The target is a bacterial TfoX N-terminal domain-containing protein.

Target sequence: MRPEVVAFLCSLPEVYVRRMFGADCFLVGGRMFAFAYGGYLVLRLPGREYGEALALPGARPFYLRPGVPFGRWVEVPEDMAAADPAFPLARAAYEAVLAEGPQRERRGVRRRRHHPSRI

Starting minibinder sequence: MESEEEEERLKRMITALVIIFAQIIMDLEENGLSSEETMEELEQLLEAIKEYIPKTKDPDFRRILEIMYEILKRRRRERQQ

Predicted starting complex, target first:
């Protein structure tokens, strides 16, 4: 994977890397939001950013089975993942997983916020 | 006749299956998440593993896929109440 992509992902607060079966996996709070696979960066994206990522050159839905998009995961070619339009999408993958966080139950208005305005 | 490229692509798909399996298990066991998205991913992974087991000739990889399949089926059953 391009070093600048790795550096960007690892610059995000509390991100750590696990190497699994020869692939680098990027996690926060025990949840994976990205992994490097076969010359691609694979991102787990919220619905809006999923559509935006598919517009990137060479980007495709991630497939475990032919013709069946797997969730909202998108594979982005390594060179495109290092381009400026991809960094906000990679951050969005991180933020989406971070917002869900390691929590067993959700709370009311105060309990549903993840410090959007206080940090 | 099957090409070496087909076998290499199969190995890459098995790697992806294992990575997604690890994430789903972490979501279910360690994070307590039961989102609709996580359950949809679980069903998609089950179908993918089921498809790849008979295509996998390496006995060690095939056994790993079978174990993953049984673990995921158990977790799905536990979630159905």
């Amino acid at each position: 994977m391009r070093p600048e992509v790795v550096a960007f992902l690892c610059s995000l607060p509390e991100v750590y890397v696990r190497r699994m079966f020869g692939a680098d996996c990027f996690l926060v709070g025990g949840r994976m939001f990205a992994f490097a696979y076969g010359g691609y960066l694979v991102l787990r994206l919220p619905g809006r950013e999923y559509g935006e990522a598919l517009a990137l050159p060479g980007a495709r839905p991630f497939y475990l089975r032919p013709g069946v998009p797997f969730g909202r995961w998108v594979e982005v070619p390594e060179d495109m993942a290092a381009a400026d339009p991809a960094f906000p999408l990679a951050r969005a993958a991180y933020e989406a997983v971070l917002a869900e966080g390691p929590q067993r139950e959700r709370r009311g208005v105060r309990r549903r916020r993840h410090h959007p305005s206080r940090i | 006749m099957e090409s070496e490229e087909e076998e290499e692509r199969l190995k890459r798909m098995i790697t992806a299956l294992v990575i997604i399996f690890a994430q789903i298990i972490m979501d279910l066991e360690e994070n307590g998440l039961s989102s609709e998205e996580t359950m949809e991913e679980l069903e998609q992974l089950l179908e993918a593993i089921k498809e790849y087991i008979p295509k996998t000739k390496d006995p060690d990889f095939r056994r790993i896929l079978e174990i993953m399949y049984e673990i995921l089926k158990r977790r799905r059953r536990e979630r159905q109440q």

All structures and binding outcomes described here are computed predictions, not measurements.

Round 1 introduces F21→A + A48→I + Y52→L into the binder, with no real change in predicted binding. Binder position 21 has no steady contact either way. I48 keeps alanine's packing on target L64 and R65 and reaches F70, while L52 loses tyrosine's hydrogen bond to the L64 backbone. Gain and loss may cancel, or both may be minor. The starting design remains the parent sequence.

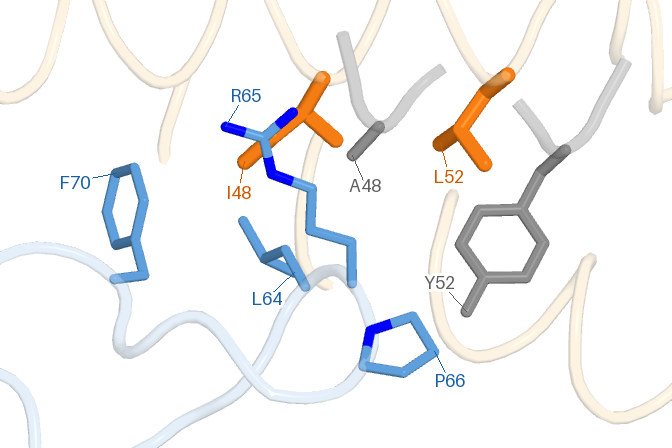
A48→I + Y52→L near target L64, R65 and F70, with old side chains gray, new ones orange and target residues blue. The close-ups each come from a single predicted structure, whose polar contacts are dashed; the text counts only contacts that most of the models share.

In round 2, Y52→M probably leaves the binder holding the target just as tightly, and is not kept. Methionine also gives up the hydrogen bond to the target L64 backbone, which suggests that this bond contributes little.

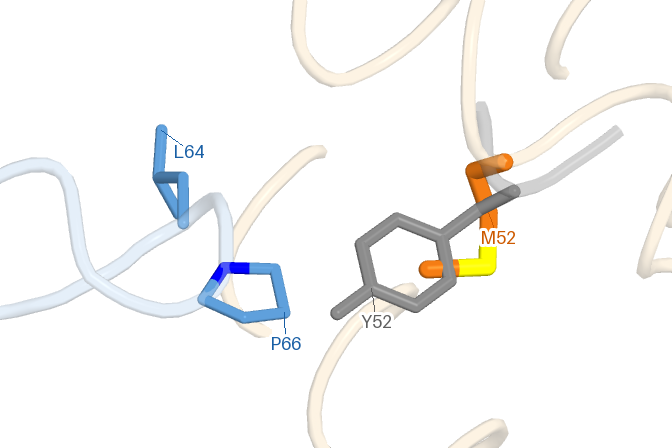
Y52→M beside target L64 and P66.

Round 3 makes Q44→H in helix 2, and modelling places it above the parent sequence. Glutamine hydrogen-bonds to the backbone of target P69 and G71 and packs on F70. Histidine trades those bonds for packing against R65, V68 and F70, so a flat ring seems to suit this loop better than a flexible amide. The H44 design becomes the parent sequence.

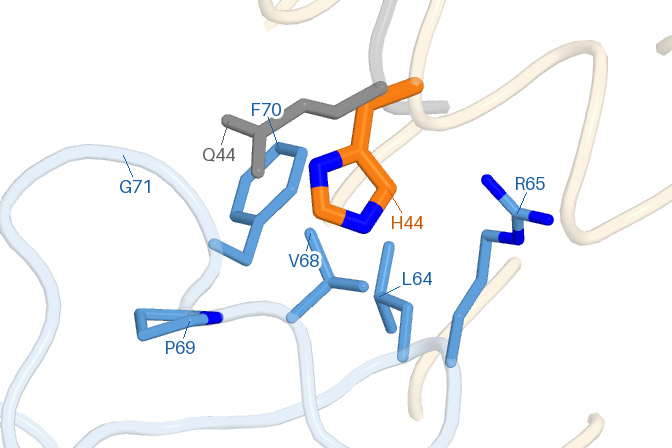
Q44→H among target R65, V68, P69, F70 and G71.

Round 4 changes helix 3 with R79→D. The predicted outcome for binding is no change, and the parent sequence stands. Neither residue makes steady contact with the target, which likely explains why even a charge reversal is tolerated.

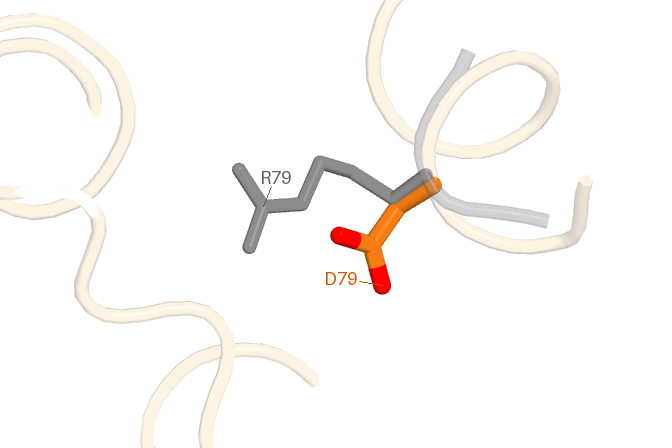
R79→D, with no target residue close enough to draw.

The predicted outcome of round 5, Q23→S + D27→N + E51→D, is no real change in binding. The small S23 still touches target M32 but loses W73. N27 replaces salt bridges to target R31 and R44 with hydrogen bonds to G30 and R31, while binder E37 picks up a bridge to R44. D51 keeps the bridge to target R65. These substitute contacts may compensate for the losses, but the mutations are not retained.

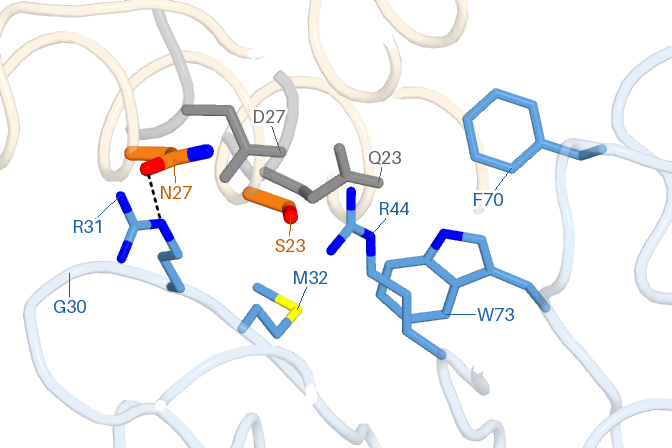
Q23→S + D27→N near target G30, R31, M32, R44 and W73.

In round 6, I19→Y is expected to leave the binder holding the target far less tightly. Isoleucine, in helix 1, packs on target C25, M32 and F35. Tyrosine keeps these and adds hydrogen bonds to the M20 and A23 backbone, but binder R12, T15 and A22 lose contacts. The large ring plausibly disturbs how the helix sits, and extra contacts at one position need not mean a better fit.

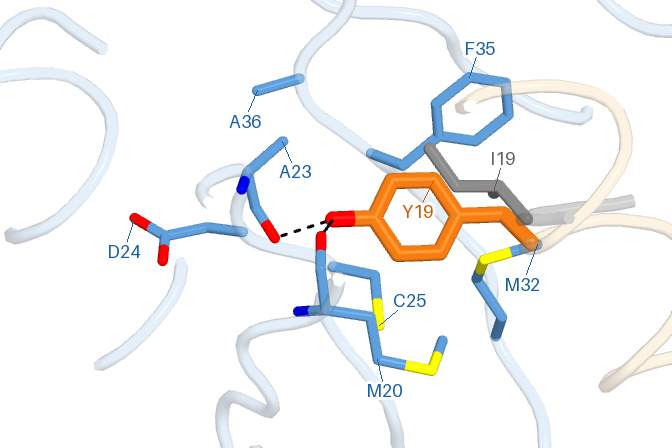
I19→Y among target M20, A23, C25, M32 and F35.

Modelling puts round 7, E41→W, far below the parent sequence. Glutamate forms a salt bridge with target R44 and packs on F70. With tryptophan the binder cannot be placed reliably, so the new contacts are unknown, though lost charge and added bulk are both plausible causes.

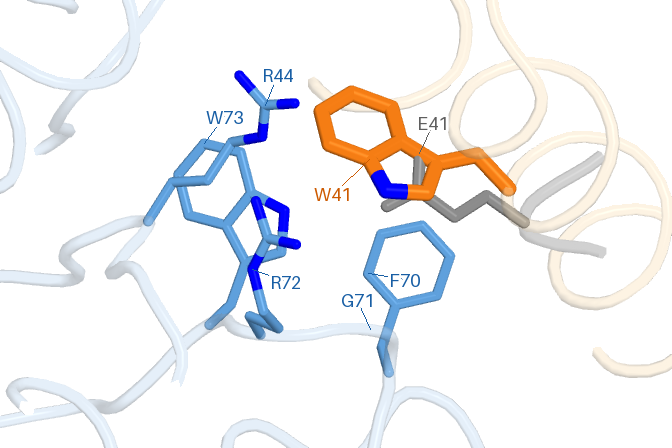
E41→W near target R44, F70, R72 and W73.

Round 8 brings A16→L + E29→K + E37→T, and predicted binding declines sharply. L16 extends alanine's packing on target Y37 to F35 and F62, and binder position 29 stays clear of the target. T37 loses glutamate's salt bridge to target R72 and only grazes R44. Removing negative charge beside these arginines is a reasonable suspect, although the mutations are not tested separately.

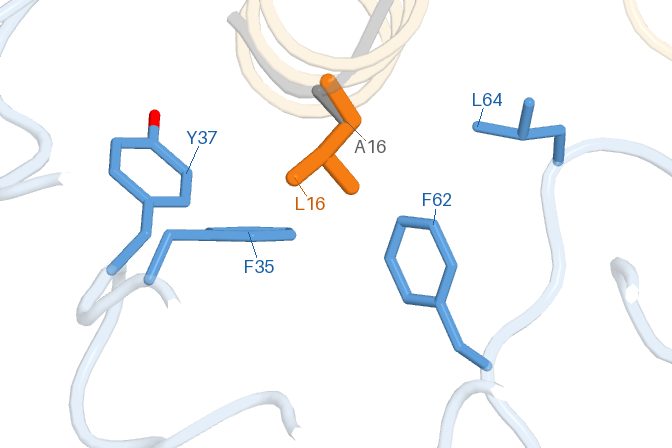
A16→L facing target F35, Y37 and F62.

The outcome of round 9, A16→S + E41→Q + F61→Y, is a predicted loss of binding. S16 touches target F62 instead of Y37, bringing a hydroxyl to an aromatic surface. Q41 keeps its packing on target F70 but loses the R44 salt bridge, and Y61 loses phenylalanine's contact with target F21. Any of these could contribute, though both replacements of E41 remove its charge and accompany a decline.

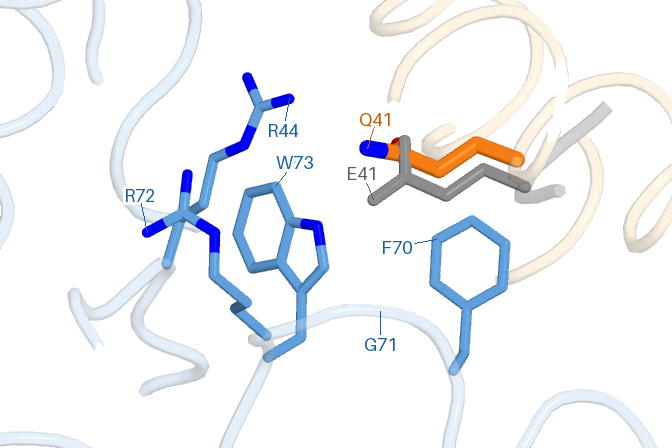
E41→Q near target R44, F70 and W73.

In round 10, M13→Y + T15→I + E51→D probably weakens binding greatly. Y13 spreads from methionine's contact with target L64 across Y63 to P66. I15 keeps target Y37 but loses F21, and D51 touches R65 without a salt bridge. Because D51 was tolerated in round 5, suspicion falls more on the bulkier helix 1 residues.

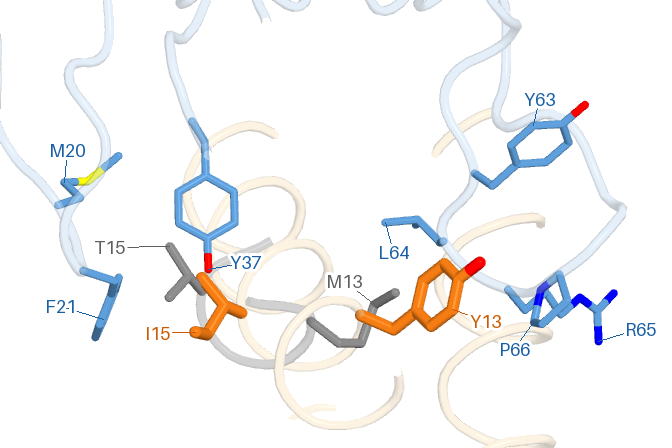
M13→Y + T15→I near target F21, Y37, Y63, L64 and R65.

Round 11, I20→L + M26→I + E47→P, is modelled far below the parent sequence, and the binder docks differently. I20 packs on target F35, F62, L64 and F70, whereas L20 retains only F70. I26 adds target M20 and G30 to methionine's contact with L27, and P47 loses glutamate's contact with R65. Poorer hydrophobic packing could be responsible, as could proline, which lacks the backbone NH that a helix needs.

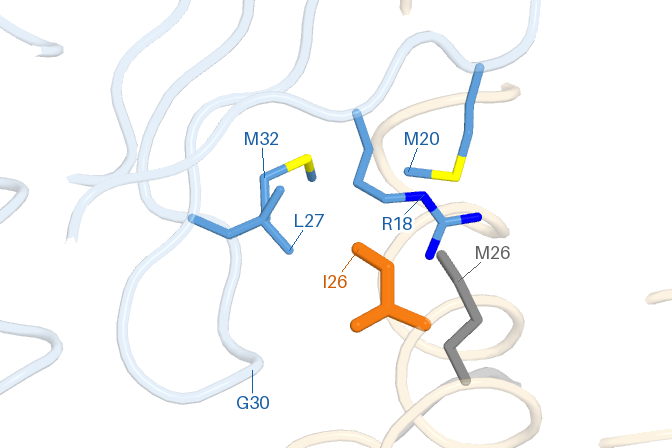
M26→I near target M20, L27 and G30, with the old binder laid onto the new pose.

Round 12 makes the single mutation D27→S. The predicted outcome for binding is a steep decline. Aspartate bridges to target R31 and R44, while serine only brushes R31. The neutral asparagine was tolerated in round 5, so charge is probably not the whole explanation: this position seems to need a polar group that reaches far enough to engage R31.

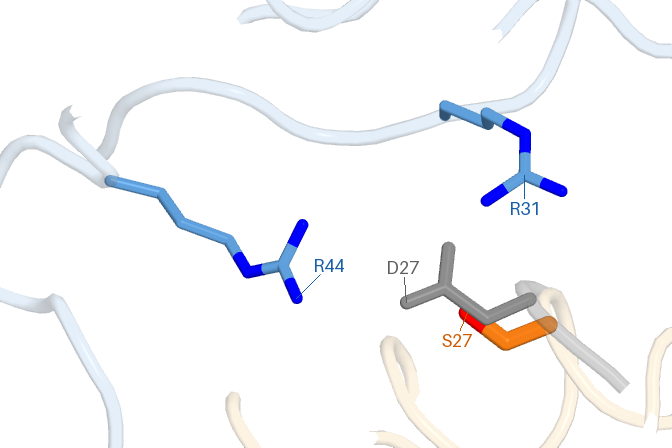
D27→S beside target R31 and R44.

The outcome of round 13, D27→N + E37→R + A48→N, is a large predicted loss of binding, with no reliable placement of the binder. N27 removes a charge facing target R31 and R44, and N48 puts a polar group where alanine packs on R65. R37 replaces the salt-bridge partner of target R72 with a like charge. Repulsion is a plausible cause but cannot be singled out.

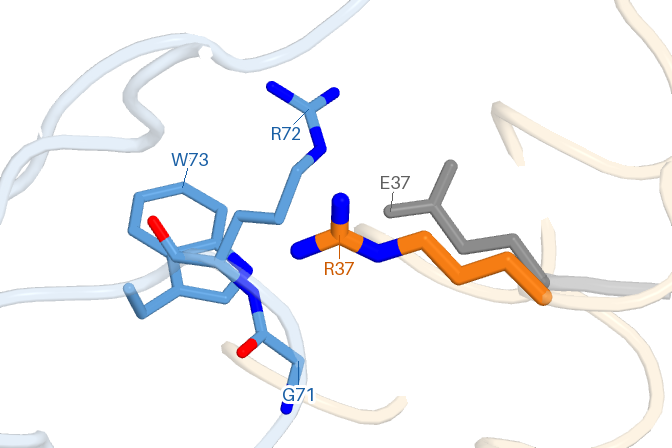
E37→R near target R72 and W73, with the variant laid onto the parent sequence's pose.

In round 14, A22→P + L45→I + F61→Y is expected to leave binding much weaker. I45 packs on target L64 and F70, which leucine only skims, but P22 loses alanine's contact with target M20 and Y61 again loses target F21. The binder shifts, bringing its R12 near the like-charged target R60. Proline may well distort helix 1, masking any effect of I45.

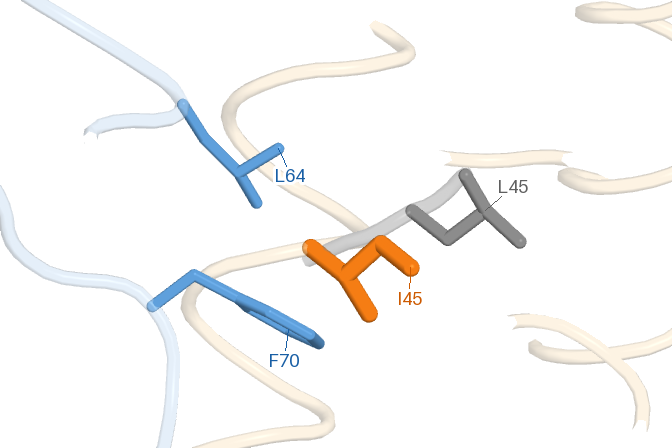
L45→I beside target L64 and F70.

Modelling places round 15, A48→V, far below the parent sequence. Valine packs on target L64 instead of R65, and binder H44 loses its own contact with R65. Size alone is a poor explanation, since isoleucine was tolerated in round 1. That design had Q44 and other mutations, so the cost here may come from disturbing the histidine's packing.

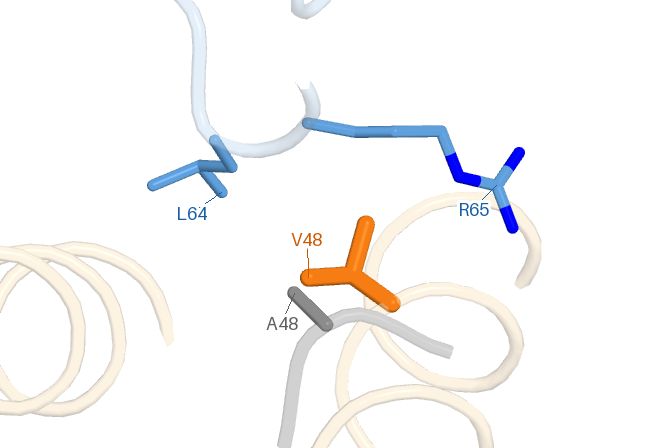
A48→V beside target L64 and R65.

Round 16 shortens a helix 1 side chain with I20→V, and predicted binding declines. Valine keeps target L64 and F70 but no longer reaches F35 or F62. Just one carbon is removed, which suggests that isoleucine's full length is needed to fill this hydrophobic site.

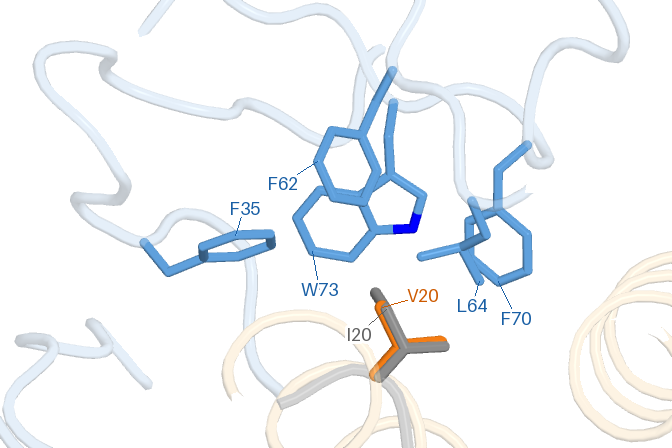
I20→V among target F35, F62, L64 and F70.

The outcome of round 17, M26→L + L33→M + H44→Y, is a predicted loss of binding. L26 makes only marginal contact with target L27, where methionine packs, and M33 loses leucine's contact with target E100. Y44 covers more of the target loop than histidine and hydrogen-bonds to the backbone of L64, R65 and V68. Either the larger ring fits less well than it appears to, or the other losses outweigh it.

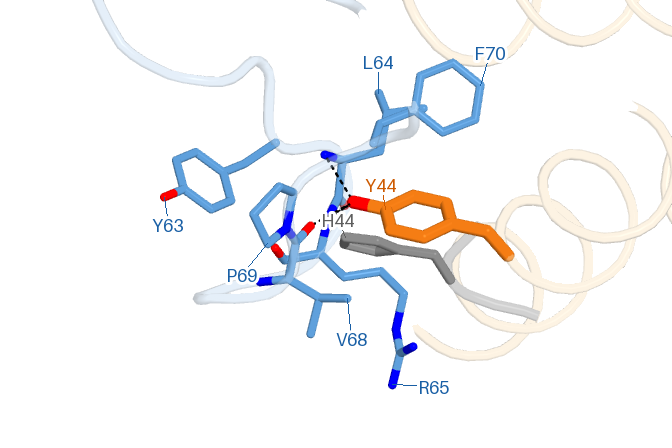
H44→Y against target L64, R65, V68, P69 and F70.

In round 18, L45→D + E51→K + I64→V probably leaves the binder far less able to bind, and no dependable complex emerges. D45 puts a charge where leucine lies near the hydrophobic target L64 and F70, while K51 turns a salt bridge with target R65 into a likely repulsion. Both look more damaging than trimming binder I64, which hardly meets target F21.

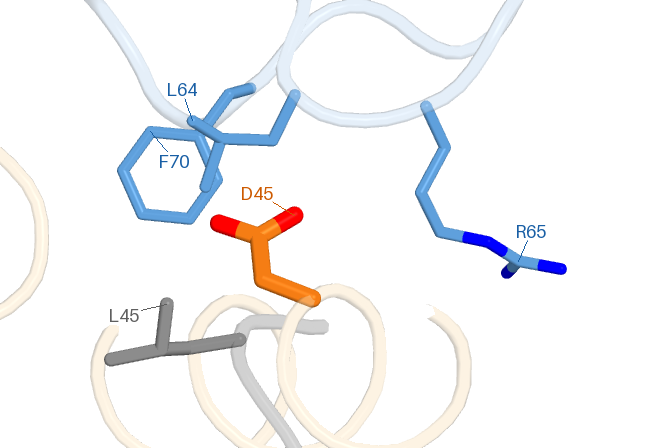
L45→D near target L64, R65 and F70, with the variant laid onto the parent sequence's pose.

Round 19 combines A16→L + V18→R + K55→E, and modelling places it above the parent sequence. L16 packs on target F35, Y37 and F62, where alanine reaches only Y37. Binder R18 packs on target F21 as valine does, and position 55 has no steady contact either way. Fuller coverage of the aromatic surface is an appealing explanation, but L16 made the same contacts in round 8, so it cannot take sole credit and that earlier decline more likely reflects its companions. All three mutations are kept.

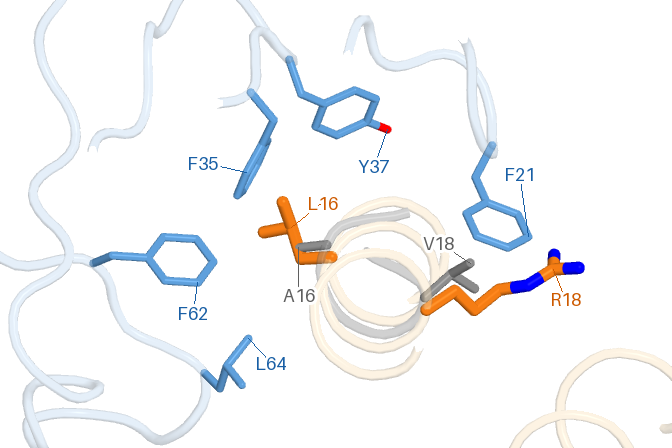
A16→L + V18→R near target F21, F35, Y37 and F62.

This is the best design overall, carrying A16→L + V18→R + Q44→H + K55→E. It is predicted to bind far better than the starting design, with a confidently modelled interface.

Final sequence: MESEEEEERLKRMITLLRIIFAQIIMDLEENGLSSEETMEELEHLLEAIKEYIPETKDPDFRRILEIMYEILKRRRRERQQ

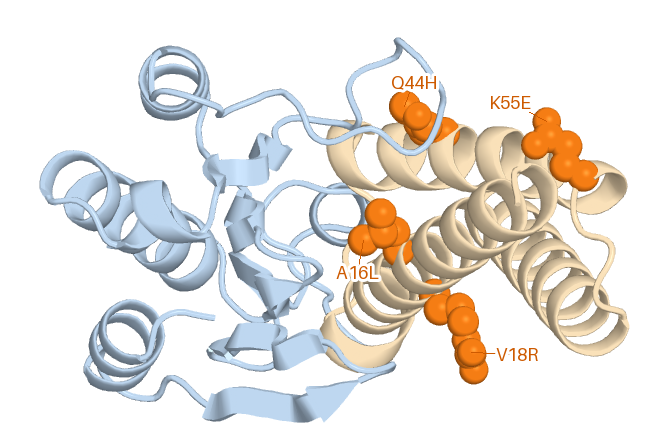
The whole final complex, with the target pale blue, the binder pale orange and side chains that differ from the start as orange spheres.

For this target, the predictions favor a hydrophobic center of well-fitted aliphatic side chains on helix 1. Binder I19 sits on target M32 and F35, I20 on F62, L64 and F70, and L16, supported only in combination, on F35, Y37 and F62. On helix 2, they favor histidine at position 44 against target R65, V68 and F70, with alanine beside it at 48.

Around that center, they favor acidic partners for the target's arginines: binder D27 for R31, E37 and E41 near R44 and R72, and E51 for R65. Asparagine at 27 and aspartate at 51 can be tolerated, and binder positions 52 and 79 appear permissive. The predictions argue against large aromatics at 19 or 41, shortening I20, serine at 27 and valine at 48 beside H44. With less certainty, because these mutations came in groups, they also discourage prolines within the helices, a charge at 45 and positive residues facing the target's arginines.